# Binding a mixed aromatic and charged surface on a Nocardia protein

Exposed aromatic rings favor being shielded from water, whereas burying a charged group is costly unless it finds a partner. The site studied here, on a DUF3310 domain-containing protein from Nocardia, sets both kinds of side chain close together, and a 64-residue helical minibinder must accommodate them at once.

Target sequence: MARSTERRPLPGDLQARSHRPRHRPALTRGTRHMTDVVNHPAHYTQSRFTCECIDITRHMTFLAGNASKYIWRFAEKNGVEDLRKAAVYLRWAIEDGGTAVLYGRENLVFELVRDHVVLPLYRQPDAAPVYDALVKIGQFSDFEAALELVESAIRDYEAA

Starting binder: MKKLLKSLLKYVLEALKENSSKEVKQKVLDYVEDQIPSEMEKGGLSSEDAEKIWQKLMKIVLKR

Computed backbone of the complex, before any changes:
Amino acid sequence: MARSTERRPLPGDLQARSHRPRHRPALTRGTRHMTDVVNHPAHYTQSRFTCECIDITRHMTFLAGNASKYIWRFAEKNGVEDLRKAAVYLRWAIEDGGTAVLYGRENLVFELVRDHVVLPLYRQPDAAPVYDALVKIGQFSDFEAALELVESAIRDYEAA
Amino acid sequence: MKKLLKSLLKYVLEALKENSSKEVKQKVLDYVEDQIPSEMEKGGLSSEDAEKIWQKLMKIVLKR
């Protein structure tokens, strides 16, 4: 438990209500199970996130959904190669413009990402920072911020 | 483009005839997803057409 509160900004980053929540919440106070997850991150299949990737990406565009898929699974699949694929999808999404989410599904995806990505990551302070890209894509359609996170992770991998 | 859709549709229909478990659906979608970027990179498939192919096949897979 080296870092108790990663800056996984829950409400403050995703809200644009002109509120300035200084909130780095202790949302994970009842974290005994999360402590076990931190000690054994690969021990619980699917424990990093609390739904299947397709449960969210089925409501997204092809480019955004596939970028999200590669980011979601990279540690269990092909590692940095999957992050490189995610970067390709993100660059295409930036060129095309538009949003990550199919018409009319924005609130649904926002809530799914909050409940099944944001909250789990908040309970896992040792999770790779690149997973924040899932939030940038799904809640904000911010492909550029997501690409920066992905490229930073690729650079870190290559420097190791 | 029409060759890619036809090929992927055949794969999807064959892969899902016997079993529609969540694991089989995921494997089928992974294959479909992996085949589309190669055609987009070659310039033979626009992102608009890739979206149409993807949405059609995803609906078939998830419906079963």

All structures and binding outcomes here are computed, and none has been measured. Every edit is to the binder, and each mutant is made from and compared with the template, the best design so far.

## The rim of the interface

For the Gln26→Ala, Glu51→Val mutant, which way does binding change?

Result: Sharply downward, by prediction. In the template, Gln26 on helix 2 only grazes target Ile54 and Arg73, while Glu51 on helix 3 lies against target Thr61 and Phe62 and hydrogen-bonds to the Phe62 backbone. The mutant has no reliable pose. Valine's side chain cannot make that bond, a plausible cause, though neither edit is tested alone.

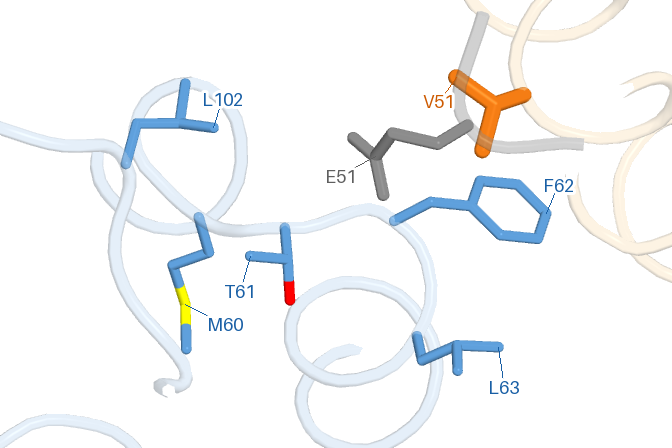
Glu51→Val beside target Thr61 and Phe62, with the old side chain gray, the new one orange and target residues blue, as in all close-ups. In every panel, a dashed line is a polar contact in that particular model; only those that persist from model to model count as bonds in the text.

Will Leu29→His with Ser47→Tyr let the binder engage the target more strongly?

Result: No, less strongly, as modelled. Leu29 on helix 2 rests on target Ile54, and Ser47 on helix 3 hydrogen-bonds to target Asp96. The mutant's placement is uncertain. Histidine may suit a nonpolar neighbor poorly, or tyrosine may be too long to replace serine.

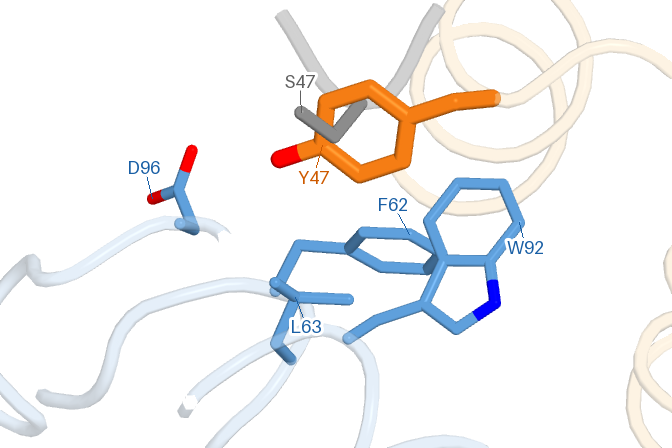
Ser47→Tyr near target Leu63, Trp92 and Asp96.

Briefly: Lys22→Ile plus Glu51→Arg, and binding?

Result: The pair is predicted to impair it. Lys22 on helix 2 only brushes target Glu52, whereas Glu51 holds the backbone bond. Both edits alter charge, and no dependable pose emerges to separate their effects.

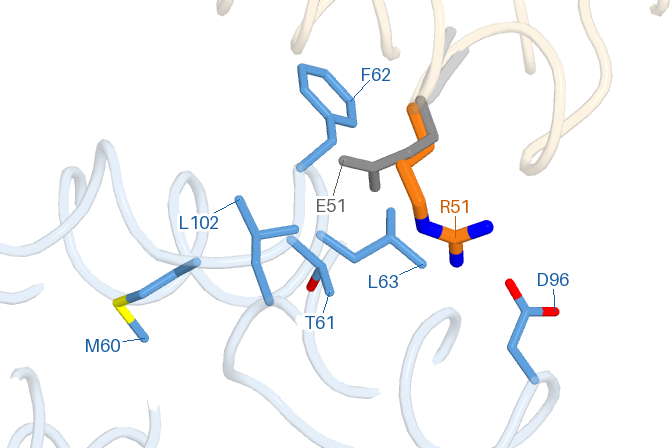
Glu51→Arg near target Thr61 and Phe62, with the mutant laid onto the template's pose.

What is the expected affinity change for Glu51→Arg alone?

Result: A predicted decrease, again without a trustworthy pose, so this edit is enough to do harm. A carboxylate can accept a hydrogen bond from a backbone NH and arginine's side chain cannot, which may be what the target's Phe62 backbone requires.

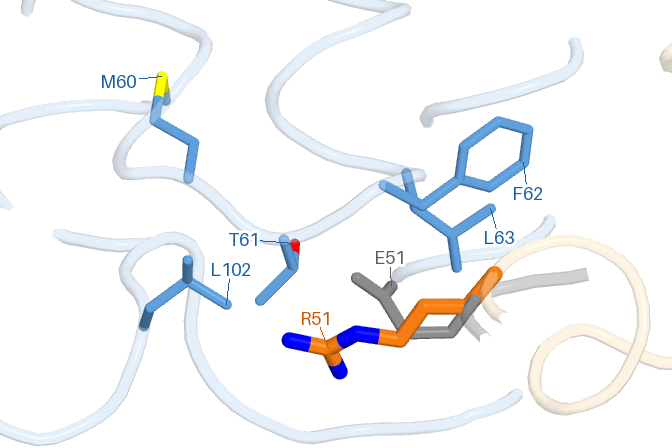
Glu51→Arg beside target Met60, Thr61 and Phe62.

What would you expect from Leu29→Gly?

Result: Expect weaker binding, likely. The model cannot place this mutant with confidence. Glycine has no side chain to offer target Ile54, and its flexibility may also loosen helix 2.

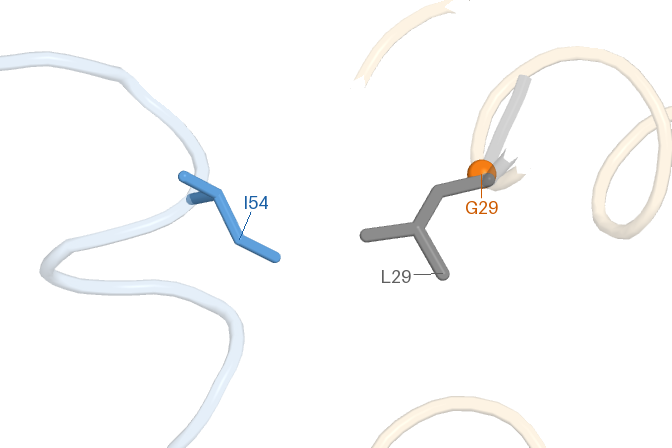
Leu29→Gly near target Ile54, with the mutant laid onto the template's pose.

## The basic patch and its neighbors

In which direction do Asp30→Asn and Glu33→Lys move binding?

Result: Steeply downward in the prediction. On helix 2, Asp30 forms salt bridges with target Lys69 and Arg73, and Glu33 pairs with Lys69 while lying against target Asn66. No credible pose remains. Neutralizing one acid and reversing the other probably turns attraction into repulsion.

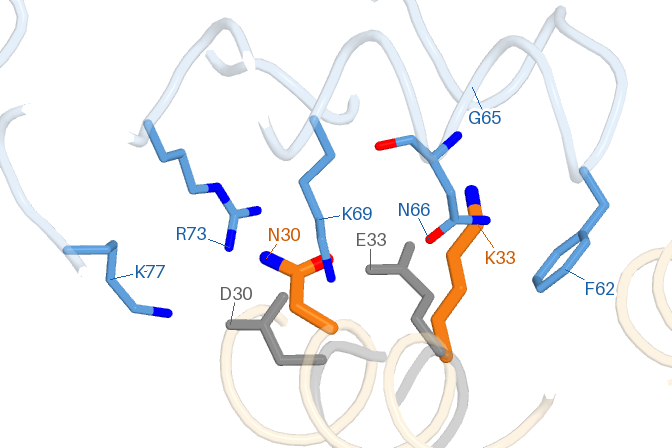
Asp30→Asn and Glu33→Lys near target Asn66, Lys69 and Arg73, laid onto the template's pose.

Will Trp54→Met tighten the binder's hold?

Result: No, the computed hold is weaker. Trp54 on helix 3 leans on target Phe62. The methionine mutant has no settled pose, so its contacts cannot tell us why.

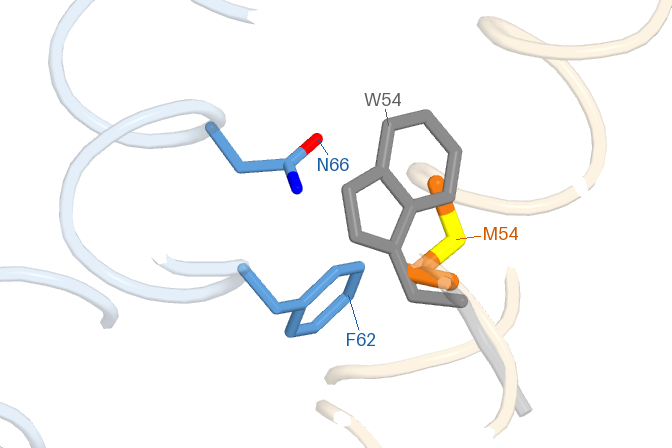
Trp54→Met near target Phe62 and Asn66, laid onto the template's pose.

In brief, what does Ser47→Asn do to binding?

Result: It impairs predicted binding and leaves the pose in doubt. Asparagine can also donate a hydrogen bond, but its longer reach may fit target Asp96 less well than serine's compact hydroxyl.

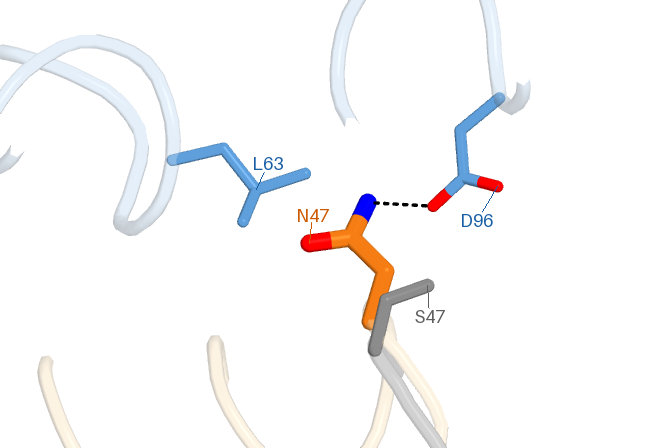
Ser47→Asn beside target Leu63 and Asp96.

What affinity change is expected from Glu33→Lys, Glu41→Phe and Trp54→Tyr?

Result: A large predicted decrease, with no convincing pose. The edits replace the acid paired with target Lys69, a helix 2 residue skimming target Trp92, and a ring against target Phe62. Both mutants carrying Lys33 fare very poorly, which suggests charge repulsion without isolating it.

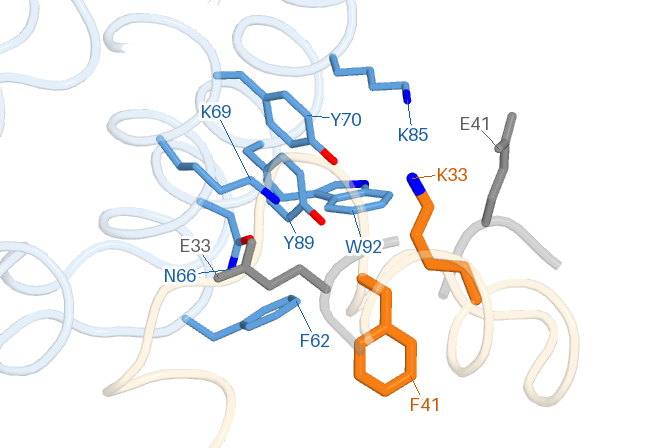
Glu33→Lys and Glu41→Phe near target Lys69, Tyr89 and Trp92, laid onto the template's pose.

What would you expect if Gln26→Glu, Glu41→Ala and Glu51→Asp were applied together?

Result: Expect stronger binding, probably, and this mutant becomes the template. Glu26 gains a salt bridge to target Arg73, Ala41 nestles against target Trp92, and Asp51 keeps the backbone bond and the Thr61 contact, though it no longer packs against Phe62. Elsewhere, binder Lys22 pairs with target Glu52, binder Met40 reaches target Phe62 and Leu63, and binder Leu29 leaves target Ile54. Better charge matching and a snugger fit may both contribute, but no single edit can claim the gain.

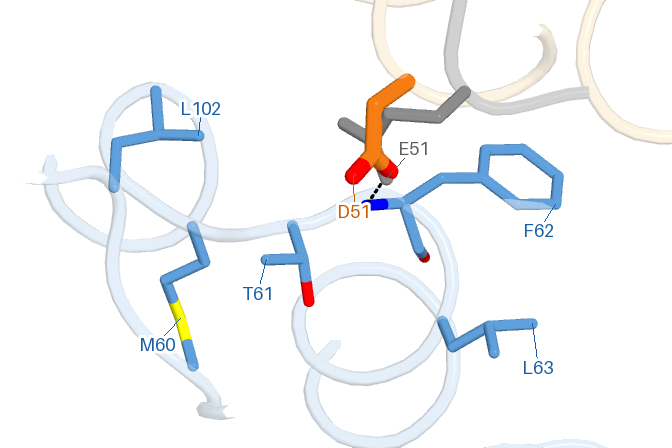
Glu51→Asp beside target Thr61 and Phe62.

## The aromatic patch and positions away from it

For Met40→Phe with Leu62→Val, which way does binding go?

Result: Far downward, as computed. Met40 on helix 2 fits among target Phe62, Leu63 and Trp92, and Leu62 on helix 3 covers target Ile54 and Arg58. The mutant cannot be placed reliably. A rigid ring may crowd the first site, or valine may fall short of the second.

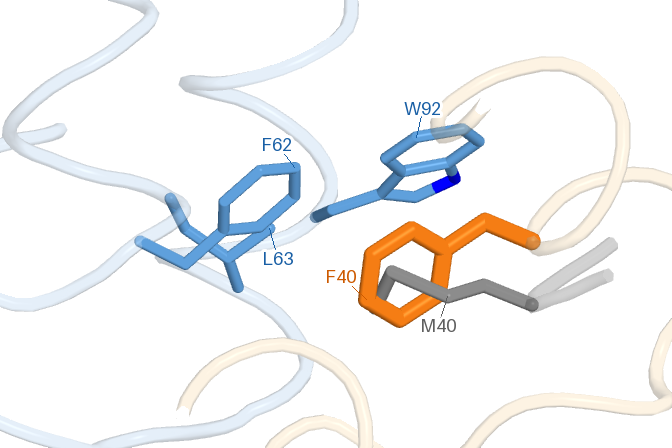
Met40→Phe among target Phe62, Leu63 and Trp92.

Will Ser46→Thr and Trp54→Gln let the binder engage more strongly?

Result: Yes, much more strongly by prediction, and both edits enter the template. Loop position 46 makes no lasting target contact with either residue. Gln54 lies against target Phe62 as tryptophan did, while binder Glu33 loses touch with target Asn66. These contacts do not explain the gain or show which edit supplies it, but position 54 evidently need not be aromatic.

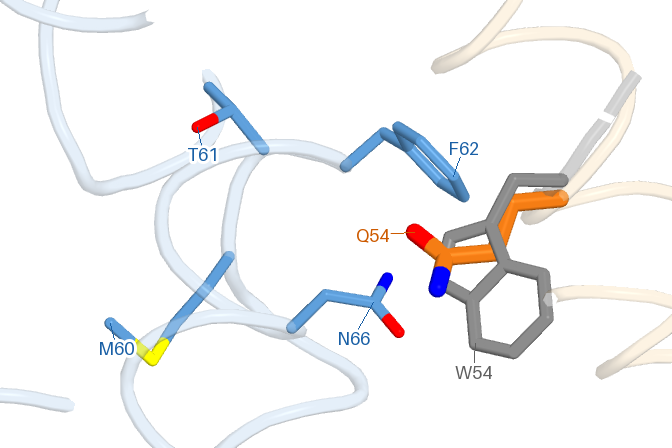
Trp54→Gln near target Thr61, Phe62 and Asn66.

Briefly: Ser7→Ala and binding?

Result: It severely impairs modelled binding. Position 7, on helix 1, has no stable contact with the target before or after, and only the packing of binder Lys22 on target Glu52 disappears. That hardly accounts for so large a drop.

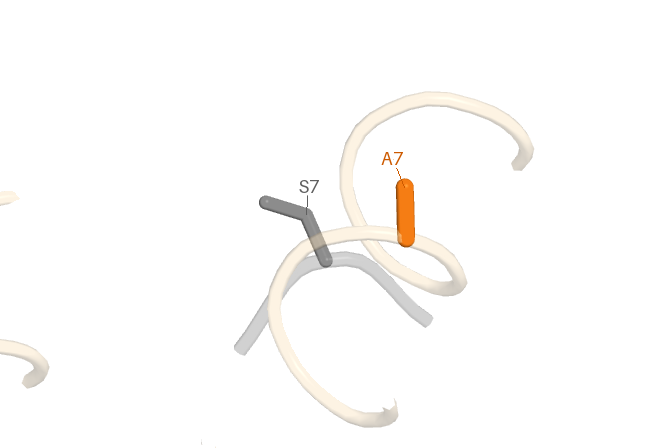
Ser7→Ala, with no target residue near enough to be drawn.

What is the expected affinity change for Pro37→Ala?

Result: A predicted increase, so Ala37 joins the template. Like proline, it sits against target Phe62, Tyr89 and Trp92, while binder Glu33 regains target Asn66 and binder Ala41 regains Trp92. Alanine restores a backbone NH within helix 2, which may let the helix seat better while keeping a small nonpolar group among the rings.

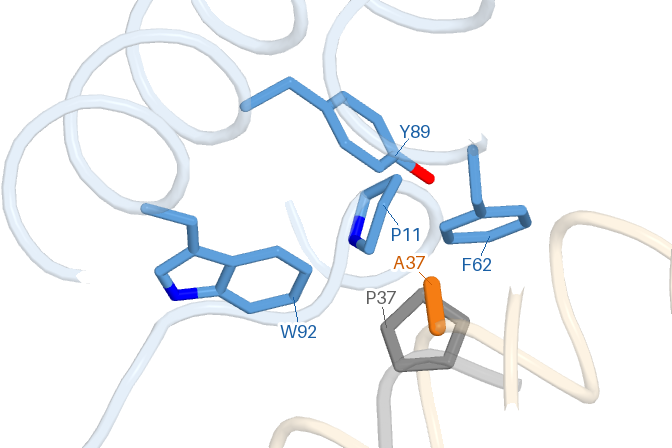
Pro37→Ala among target Phe62, Tyr89 and Trp92, with the old binder laid onto the new pose.

## Polar contacts and the helix flanks

What would you expect from Glu33→Asn, Asp34→Leu and Ser47→His?

Result: Expect weaker binding, likely. Asn33 hydrogen-bonds to target Asn66 but gives up the Lys69 salt bridge. Leu34 on helix 2 grazes target Tyr70 just as aspartate did. His47 keeps the bond to target Asp96 and packs against it and Leu63, yet binder Ala37 and Ala41 both lose target Trp92. The new contacts apparently fail to repay those lost.

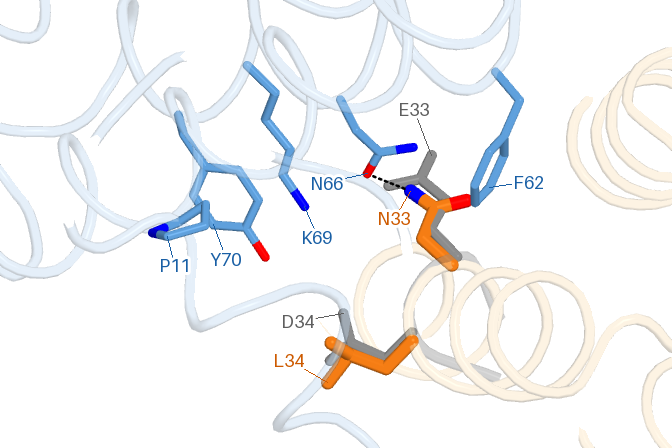
Glu33→Asn and Asp34→Leu near target Asn66, Lys69 and Tyr70.

For Ser38→Gln, what is the direction of any change in binding?

Result: No real change is predicted, and the template stays. Neither side chain at this helix 2 position keeps contact with the target, so there is probably little to gain or lose.

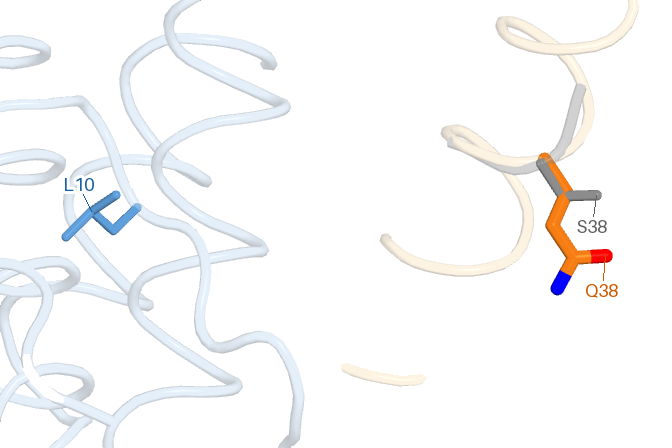
Ser38→Gln near target Leu10.

Will Lys27→Glu, Lys42→Glu and Met58→Ile make the binder engage more strongly?

Result: No, about as strongly in the model, although the pose shifts, and the template is retained. The helix 2 lysines have no steady target partners, and Glu27 and Glu42 merely brush target Leu27 and Arg7, respectively. On helix 3, Ile58 keeps methionine's contact with target Arg58 but loses target Ile54, apparently at little net cost.

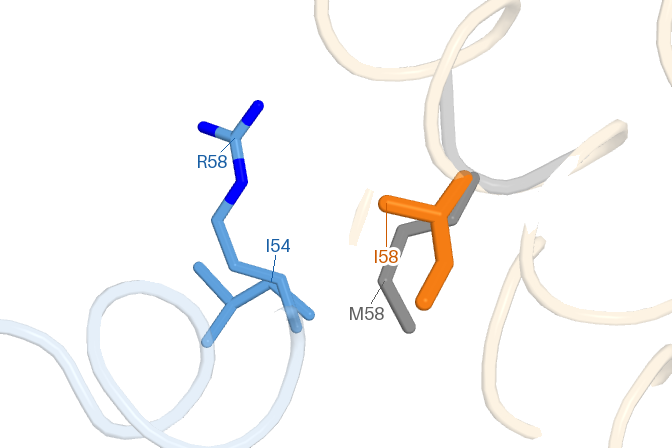
Met58→Ile near target Ile54 and Arg58, with the old binder laid onto the new pose.

In brief, how do Glu33→His and Ala50→Val affect binding?

Result: They are predicted to impair it. His33 still touches target Phe62 and Asn66 but trades the Lys69 salt bridge for a hydrogen bond to Asn66. Val50 on helix 3 meets Phe62 as alanine did. The lost charge pair is the likelier cause, though valine's bulk may contribute.

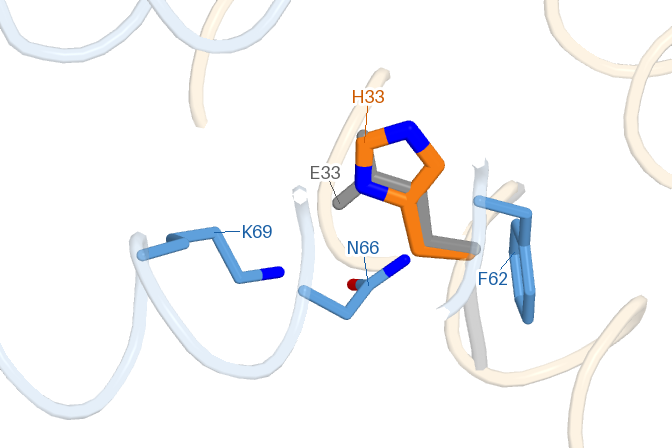
Glu33→His beside target Phe62, Asn66 and Lys69.

What affinity change is expected from Ser38→Gln, Ser47→Thr and Met58→Ile?

Result: None to speak of is predicted, so the template stands. Gln38 stays clear of the target, Thr47 preserves the hydroxyl bond to target Asp96 and adds packing there, and Ile58 touches only target Arg58. Binder Ala37 and Ala41 lose target Trp92, so that loss need not be costly.

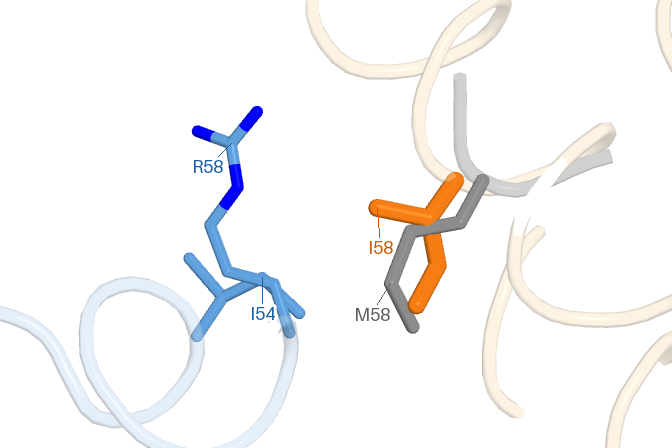
Met58→Ile beside target Ile54 and Arg58.

## What this target wants from a binder

The best design carries Gln26→Glu, Pro37→Ala, Glu41→Ala, Ser46→Thr, Glu51→Asp and Trp54→Gln. It is predicted to bind far better than the start, with a confidently modelled interface.

Final binder: MKKLLKSLLKYVLEALKENSSKEVKEKVLDYVEDQIASEMAKGGLTSEDADKIQQKLMKIVLKR

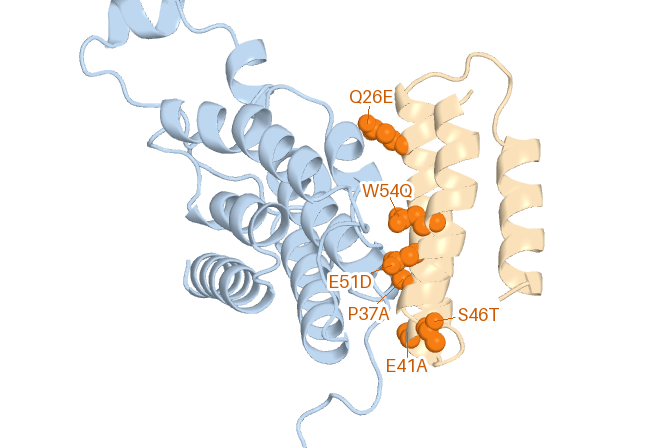
The final complex, with the target pale blue, the binder pale orange and side chains that differ from the start as orange spheres.

The predictions favor acids at binder positions 30 and 33, facing target Lys69 and Arg73. Over the target's aromatic patch of Phe62, Tyr89 and Trp92, they favor small or flexible nonpolar side chains: binder Ile36, Ala37, Met40, Ala41 and Ala50. On helix 3 they favor a small hydroxyl at 47 for target Asp96, a carboxylate at 51 for the Phe62 backbone, and glutamine at 54, tested only alongside Thr46. Binder Met58 and Leu62 cover target Ile54 and Arg58, while binder Gln55 bonds to the Arg58 backbone and touches target Leu102.

As single edits, the predictions disfavor arginine at 51, asparagine at 47, glycine at 29, methionine at 54 and, for unclear reasons, alanine at 7. Evidence from combined edits also argues against bulky rings at 40 or 47 and against giving up the negative charge at 33.